Scientist: The target is a general secretion pathway protein from Enterobacterales, with this sequence: MYWKIVTAIGLSAALLGCGSHQSPKASMRKVPLPSEQLEQLASTISGATYLKNYCNRSDLGENKDIFNAVVSLAQRKGWDVAHLNQSQLTERSESFYGNLVSNRDITENCTQLNRALASILHSAYPR

The starting design is an 86-residue minibinder: SEEREKAIEEAKEFFIEELKKAKKGKKAKKKAKKKIKKKLAELLEEYPENDDEEFILIHYRMLIRMLPNQQPEDVIKLFKADDEDD

Here is the predicted structure of the unmutated complex.
């Protein structure tokens, strides 16, 4: 057996599986933080509820219909709504609603909320 | 767009700074409310269309409407709605 070992170490790691994952911050899905989601949805629900109760917007349905329409829209926008506490969201909505009602200029409230909510309610309710 | 997201974040920071000034009293609170409303109107005129940011813009309008009945520091907490879970 007359053989000299010739070691040629060619680095053939052409595909380094550096599966480096980038973890973009905060806005990876362009959604708010969970606590912000709760507050933003609560604000929207309360505004729509006010439109129903004080601004002749019976087309928005019952309170449950408003709740479901707004949450469903958030889900369609990519928000992870399954982790939202439903009781907490309802409680926060009622708190925002109470603040709206305490502002006794109903005509101004209806004008401003109809303007503010026009686009989102169009998206939340089927055509 | 990234520009709109940046503008919304900058507006949030502006709102928080004006609310800090509002802690000085009722006159400062009225002044802060006017500046915040003006900044929000400018933001809405510049970026009128984005569904994600309509939730946030509705929220900002609601917070501003609450300011007369709330302490400025409580409204600041609502603007900063952080995930407080560990």
């Amino acid at each position: 057996m007359y053989w000299k070992i010739v070691t040629a170490i060619g680095l053939s790691a052409a595909l380094l599986g550096c599966g480096s994952h980038q973890s973009p911050k905060a806005s990876m899905r362009k959604v708010p933080l969970p606590s912000e989601q709760l507050e933003q949805l609560a604000s929207t629900i309360s505004g729509a509820t006010y439109l129903k109760n004080y601004c002749n917007r019976s087309d928005l349905g019952e309170n449950k219909d408003i709740f479901n329409a707004v949450v469903s829209l958030a889900q369609r926008k990519g928000w992870d709504v399954a982790h939202l506490n439903q009781s907490q969201l309802t409680e926060r909505s009622e708190s925002f609603y109470g603040n709206l009602v305490s502002n006794r200029d109903i005509t101004e409230n209806c004008t401003q909320l109809n303007r503010a909510l026009a686009s989102i309610l169009h998206s939340a309710y089927p055509r | 767009s990234e520009e709109r997201e940046k503008a919304i974040e900058e507006a949030k920071e502006f709102f928080i700074e004006e609310l800090k000034k509002a802690k000085k009293g009722k006159k400062a609170k009225k002044k802060a409310k006017k500046k915040i409303k003006k900044k929000l109107a400018e933001l809405l005129e510049e970026y009128p269309e984005n569904d994600d940011e309509e939730f946030i813009l509705i929220h900002y309008r609601m917070l501003i409407r609450m300011l007369p009945n709330q302490q400025p520091e409580d409204v600041i907490k609502l603007f900063k709605a952080d995930d407080e879970d560990d």

How does it sit on the target?

Colleague: Mainly through its third helix. Binder Phe55 nestles among target residues including Leu41, Leu73, Trp79 and Ile120, binder Ile58 meets target Leu117, and binder Met62 lies against target Phe96 and Leu100. Hydrogen bonds flank this hydrophobic strip. All the structures and binding effects here are computed, not measured.

Scientist: With that as the baseline, what does swapping binder aspartate 51 to glutamate do?

Colleague: It is expected to leave affinity about the same. Either residue hydrogen-bonds to target Lys77 through its backbone, so side-chain length probably matters little. The baseline stays.

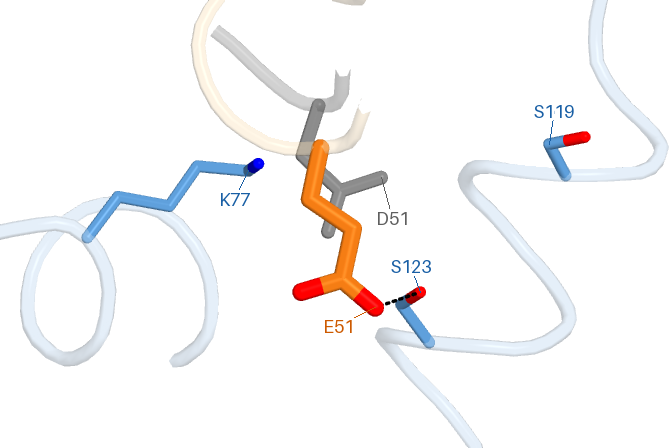
Aspartate 51 to glutamate near target Lys77, Ser119 and Ser123, with the old side chain gray, the new one orange and target residues blue. Throughout, dashed lines are the polar contacts of just the one model drawn; some don't hold up in repeat predictions, and the text doesn't count them.

Scientist: What about glutamate 5 to phenylalanine, phenylalanine 55 to histidine, isoleucine 56 to glutamate and aspartate 82 to tyrosine together?

Colleague: That variant is expected to reduce affinity sharply, and it cannot be placed reliably on the target. In the baseline, binder Phe55 fills a hydrophobic pocket and binder Ile56 rests against target Gln40. Making both more polar plausibly hurts, though no swap is isolated.

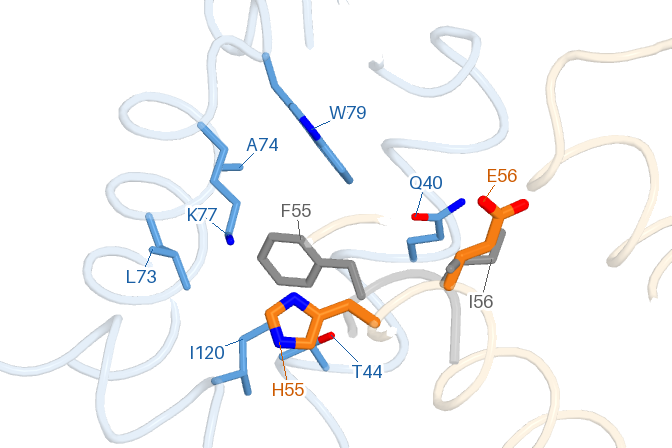
Phenylalanine 55 to histidine and isoleucine 56 to glutamate, laid onto the earlier pose near target Gln40, Trp79 and Ile120.

Scientist: And alanine 81 to lysine?

Colleague: Expected affinity hardly moves. The alanine sits against target Glu36, whereas the lysine only grazes target Glu39. Despite those acidic neighbours, no salt bridge appears, and the swap is not kept.

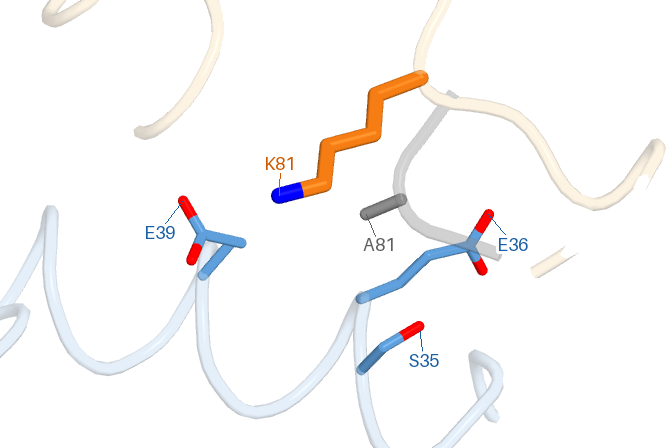
Alanine 81 to lysine, with target Ser35, Glu36 and Glu39.

Scientist: How does phenylalanine 55 to leucine fare?

Colleague: It is expected to bind about as well. Leucine still meets target Thr44, Lys77, Trp79 and Ile120, but no longer reaches Leu41, Val70, Leu73 or Ala74. That suggests a smaller hydrophobic side chain can serve here without an aromatic ring. The baseline keeps phenylalanine.

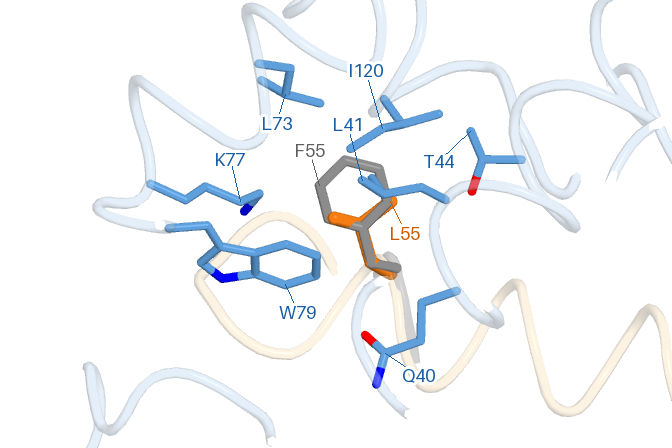
Phenylalanine 55 to leucine among target Leu41, Thr44, Trp79 and Ile120.

Scientist: Suppose we combine aspartate 51 to glutamate, glutamate 54 to asparagine, isoleucine 56 to valine and alanine 81 to glycine.

Colleague: No real change in affinity is expected, so the baseline holds. The binder gives up hydrogen bonds to target Lys77 and Ser119 and its contact with Glu36, while the valine still meets target Gln40. Those losses may be cheap, or offset by a new hydrogen bond from binder Gln70 to target Asn99.

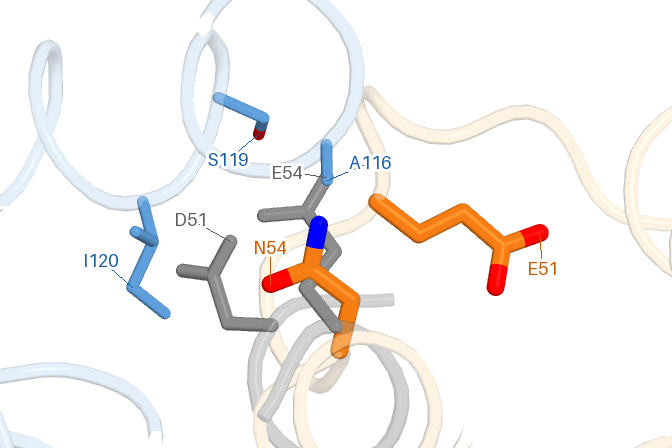
Aspartate 51 to glutamate and glutamate 54 to asparagine near target Ala116, Ser119 and Ile120, with the old binder laid onto the new pose.

Scientist: What of phenylalanine 55 to glutamate, arginine 61 to asparagine, arginine 65 to glutamine and phenylalanine 79 to lysine?

Colleague: Together they are expected to reduce affinity greatly, with no dependable binding pose. Burying a charge in the Phe55 pocket is a likely cost. However, the binder also loses the arginines that meet target Ala116 and Asn109, and its Phe79, which has no lasting target contact, might support the fold.

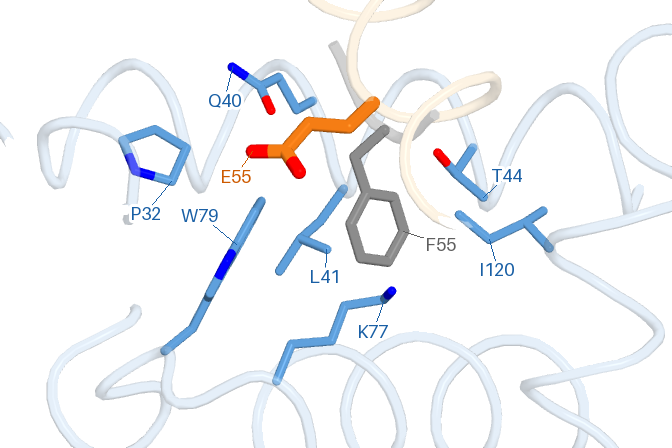
Phenylalanine 55 to glutamate, laid onto the earlier pose among target Leu41, Lys77, Trp79 and Ile120.

Scientist: And aspartate 82 to glycine?

Colleague: This swap is expected to enhance affinity, and it enters the baseline. The aspartate brushes target Leu33, and the glycine also skims Ser35 and Glu36. Removing a negative charge near that glutamate may help. Elsewhere, binder Glu53 gains a salt bridge and a backbone hydrogen bond to target Lys77, and binder Asp52 meets target Ser119, so the benefit could be indirect.

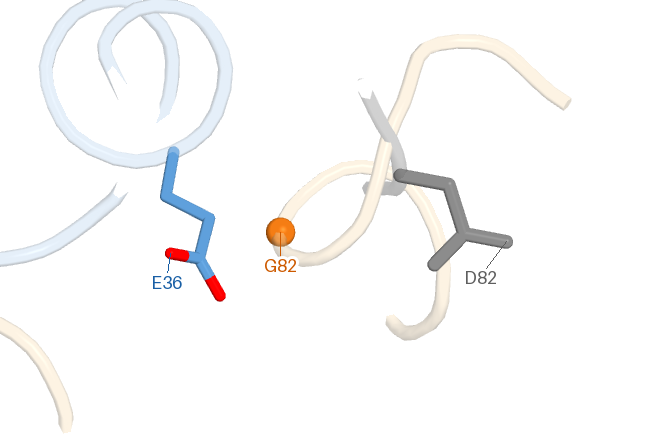
Aspartate 82 to glycine beside target Glu36, with the old binder laid onto the new pose.

Scientist: What happens with isoleucine 58 to lysine?

Colleague: A large reduction in affinity is expected, and the binder's placement becomes uncertain. The isoleucine lies against target Leu117 and Ile120. Lysine would bring a charge to that greasy surface, probably shedding its surrounding water with little in return.

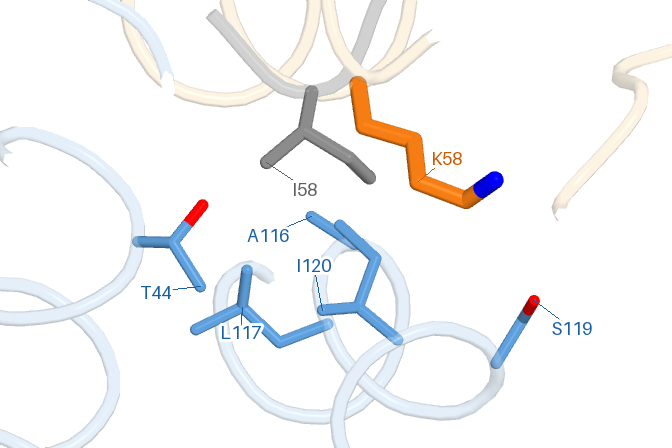
Isoleucine 58 to lysine, with target Thr44, Leu117 and Ile120.

Scientist: Take serine 1 to glutamate, glycine 82 to phenylalanine, aspartate 83 to tryptophan and glutamate 84 to threonine.

Colleague: That set is expected to reduce affinity severely, leaving no trustworthy pose. In the baseline, binder residues 82 to 84 lie lightly beside target Leu33, Ser35 and Glu36. Losing binder Asp83 might ease repulsion from target Glu36, but the bulky rings may crowd this edge. The individual effects cannot be separated.

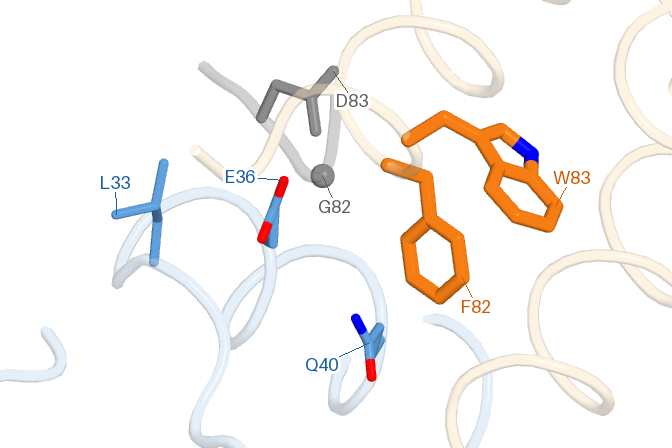
Glycine 82 to phenylalanine and aspartate 83 to tryptophan near target Leu33, Glu36 and Gln40.

Scientist: How about leucine 44 to valine?

Colleague: Affinity is expected to stay much as it is. Neither side chain holds a contact with the target from this spot on the binder's second helix. The salt bridge from binder Glu53 to target Lys77 disappears at no evident cost, and the baseline is unchanged.

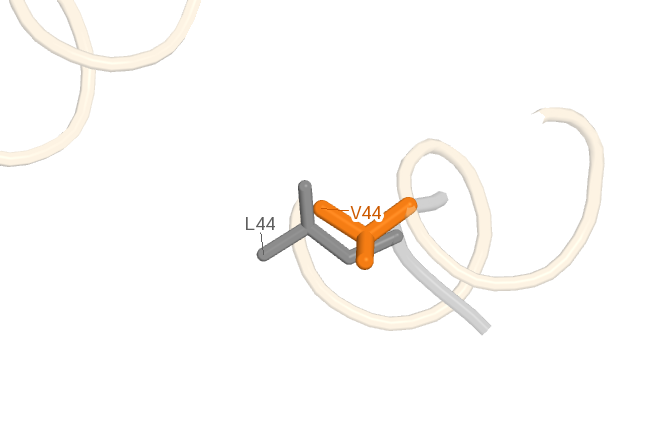
Leucine 44 to valine, with no target residue close enough to draw.

Scientist: And leucine 44 to valine alongside aspartate 51 to glutamate, glutamate 53 to alanine and arginine 65 to asparagine?

Colleague: The combination is expected to enhance affinity, and all four swaps carry forward. The pose shifts, bringing binder Val44 against target Ala116. Binder Ala53 loses the glutamate's salt bridge to target Lys77, but keeps the backbone hydrogen bond and meets target Ile120. Binder Asn65 lacks the arginine's contacts with target Asn109 and Gln112, and position 51 has no stable partner before or after.

New salt bridges join binder Lys37 to target Glu108 and binder Asp52 to target Arg29. The gain may come from this reseating as a whole. The swaps at 44 and 51 are neutral alone, and those at 53 and 65 are not isolated.

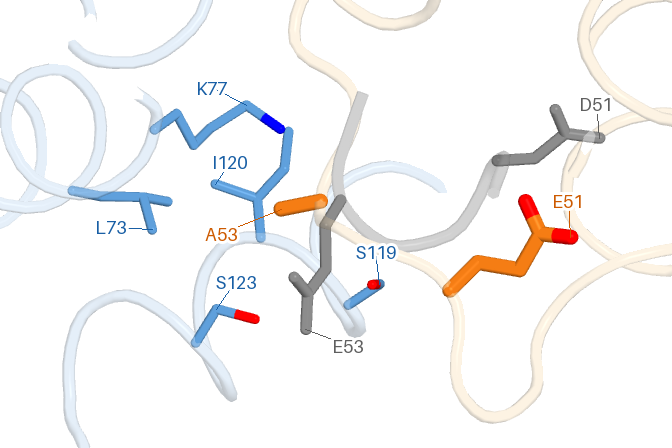
Glutamate 53 to alanine and aspartate 51 to glutamate, with target Lys77, Ile120 and Ser123.

Scientist: What about lysine 33 to arginine, aspartate 52 to serine, glutamate 54 to phenylalanine and aspartate 86 to asparagine?

Colleague: They are expected to reduce affinity markedly. The new phenylalanine does settle against target Lys77, Ser119 and Ile120, but the pose moves. Binder position 52 trades its salt bridge with target Arg29 for a hydrogen bond to the backbone of target Met28, and binder Phe55, Ile58 and Arg61 each lose a contact. The added packing apparently fails to repay the disturbance.

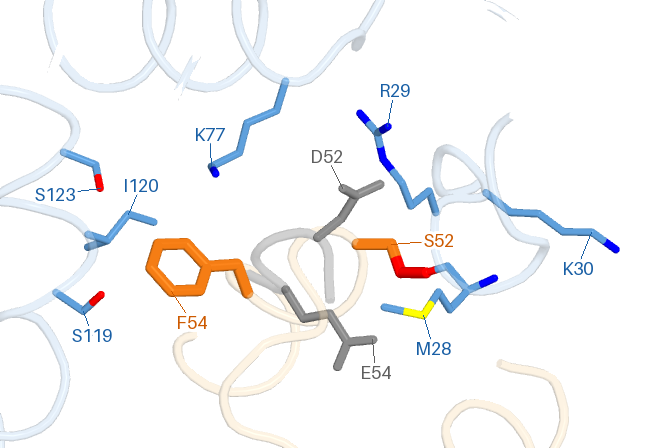
Aspartate 52 to serine and glutamate 54 to phenylalanine near target Met28, Arg29, Lys77 and Ile120, with the old binder laid onto the new pose.

Scientist: And phenylalanine 55 to glutamine on its own?

Colleague: Expected affinity falls steeply, and no convincing pose emerges. An amide replaces the ring that lies among target Leu41, Leu73, Trp79 and Ile120. Since leucine is tolerated, while the variants containing histidine or glutamate fare badly, the pocket seems to need a hydrophobic occupant.

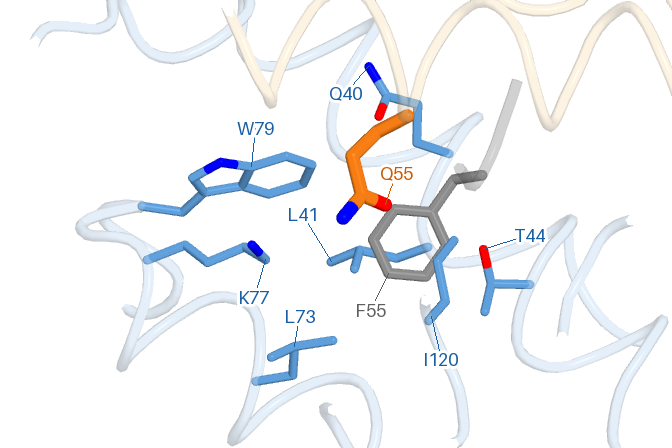
Phenylalanine 55 to glutamine among target Leu41, Leu73, Trp79 and Ile120.

Scientist: What does arginine 61 to tyrosine do?

Colleague: It is expected to enhance affinity, making this variant the baseline. The arginine leans on target Gln112 and hydrogen-bonds to it. Tyrosine stays against Gln112, reaches target Leu100 and Leu113, and hydrogen-bonds to target Asn109. A ring tipped with a hydroxyl seems well suited to this hydrophobic patch with a polar rim. Binder Glu49 and Glu51 also pick up contacts with target Ser119, although binder His59 loses its hydrogen bond to target Ser43.

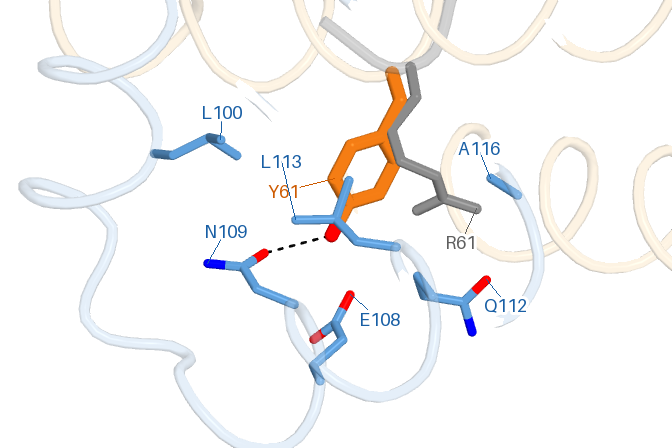
Arginine 61 to tyrosine, with target Leu100, Asn109, Gln112 and Leu113.

Scientist: Consider glycine 25 to serine, lysine 37 to valine, methionine 62 to tyrosine and methionine 66 to isoleucine.

Colleague: Affinity is expected to be greatly reduced, with no reliable placement. Valine cannot keep the lysine's salt bridge to target Glu108. Flexible binder Met62 fits among target Ser43, Ser46, Phe96 and Leu100, where a rigid tyrosine might clash, and binder Met66 rests on target Asn99. Any of the swaps could contribute.

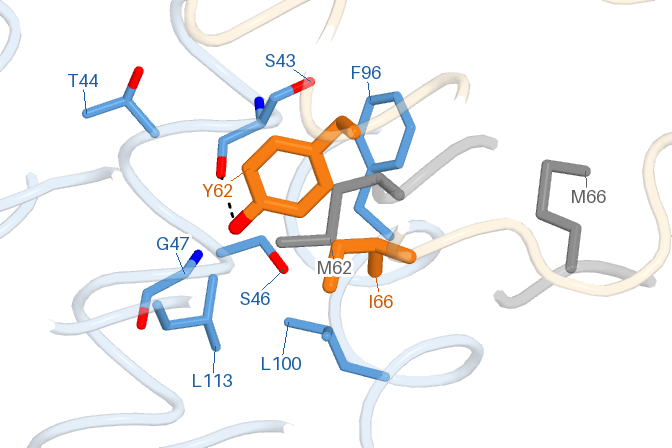
Methionine 62 to tyrosine and methionine 66 to isoleucine near target Ser43, Phe96 and Leu100.

Scientist: And aspartate 86 to leucine?

Colleague: The expected effect on affinity is negligible. This end of the binder has no persistent target contact with either residue. Binder Met66 slips off target Asn99, and the swap is left out.

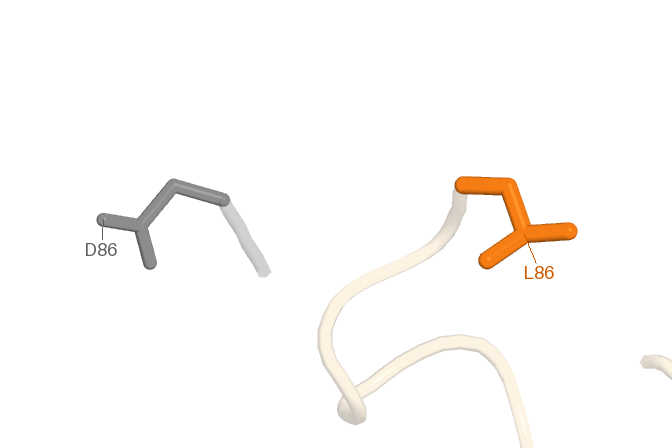
Aspartate 86 to leucine, with the old binder laid onto the new pose and no target residue near enough to draw.

Scientist: How does lysine 37 to arginine compare?

Colleague: It is expected to match the baseline's affinity roughly, so lysine stays. Arginine preserves the salt bridge with target Glu108, lies against that residue and adds a hydrogen bond to target Asn109. The shared positive charge may be what counts, since the extra contacts bring no clear gain.

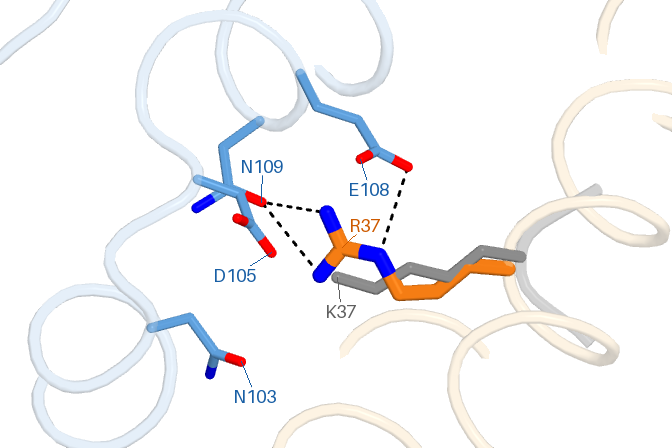
Lysine 37 to arginine, with target Asp105, Glu108 and Asn109.

Scientist: What about glutamate 5 to glutamine?

Colleague: Little difference in affinity is expected. Neither residue engages the target steadily from the binder's first helix, so the charge seems unimportant. Binder Met66 again leaves target Asn99 without apparent penalty. The baseline stands.

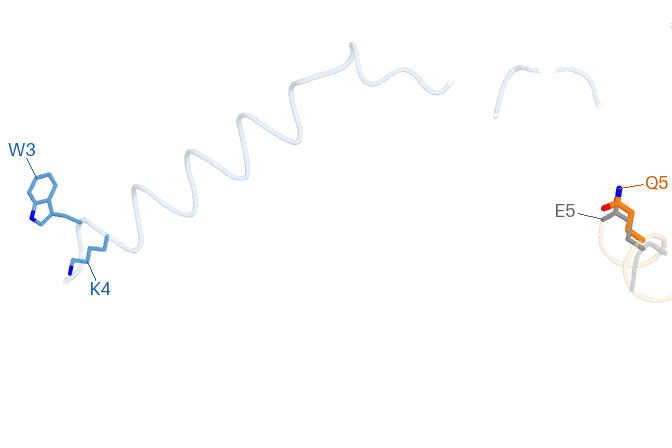
Glutamate 5 to glutamine, with target Trp3 and Lys4.

Scientist: And histidine 59 to asparagine?

Colleague: That is expected to leave affinity essentially level. Like histidine, asparagine rests against target Glu39 and Gln40 and hydrogen-bonds to Glu39. It adds a hydrogen bond to target Ser43, while binder Asn69 loses one to target Ser102, perhaps an even trade. Histidine remains.

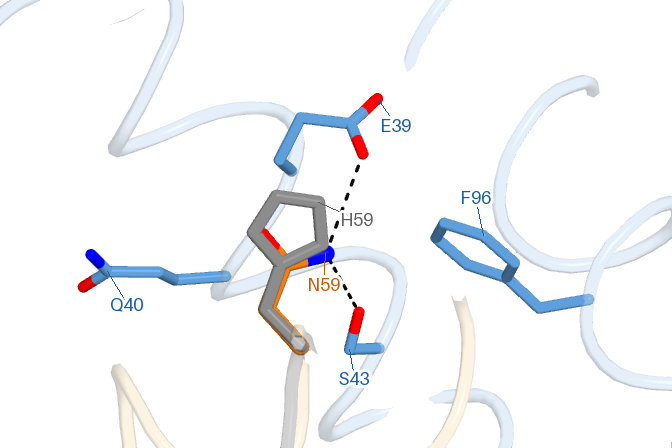
Histidine 59 to asparagine near target Glu39, Gln40 and Ser43.

Scientist: Which design is best overall?

Colleague: The one carrying leucine 44 to valine, aspartate 51 to glutamate, glutamate 53 to alanine, arginine 61 to tyrosine, arginine 65 to asparagine and aspartate 82 to glycine. Together these are expected to enhance affinity greatly over the start, and the interface is confidently predicted. Its sequence is: SEEREKAIEEAKEFFIEELKKAKKGKKAKKKAKKKIKKKLAELVEEYPENEDAEFILIHYYMLINMLPNQQPEDVIKLFKAGDEDD

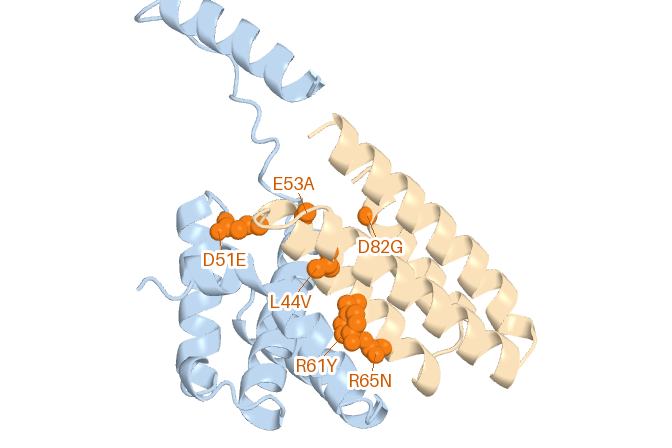
The final complex, with the target pale blue, the binder pale orange and side chains that differ from the start as orange spheres.

Scientist: So what does this target want from a binder?

Colleague: The predictions favor a helix with a hydrophobic face. Binder position 55 suits phenylalanine or leucine, against target Trp79 and Ile120. Position 58 suits a nonpolar residue such as isoleucine, beside target Leu117, and position 61 prefers tyrosine to arginine, spanning target Leu100, Leu113 and Asn109. Binder Met62 covers target Phe96, though its contribution is not isolated.

Around that face, the favored design pairs opposite charges: binder Lys37 with target Glu108, binder Glu45 with target Arg115, and binder Glu51 and Asp52 with target Lys77. Binder position 37 also accepts arginine, 59 takes histidine or asparagine, and 82 does better with glycine than aspartate.

The predictions argue most clearly against a polar side chain at binder position 55 or lysine at 58. More tentatively, because the evidence comes from combined swaps, they disfavor bulky aromatics at 54, 62, 82 and 83.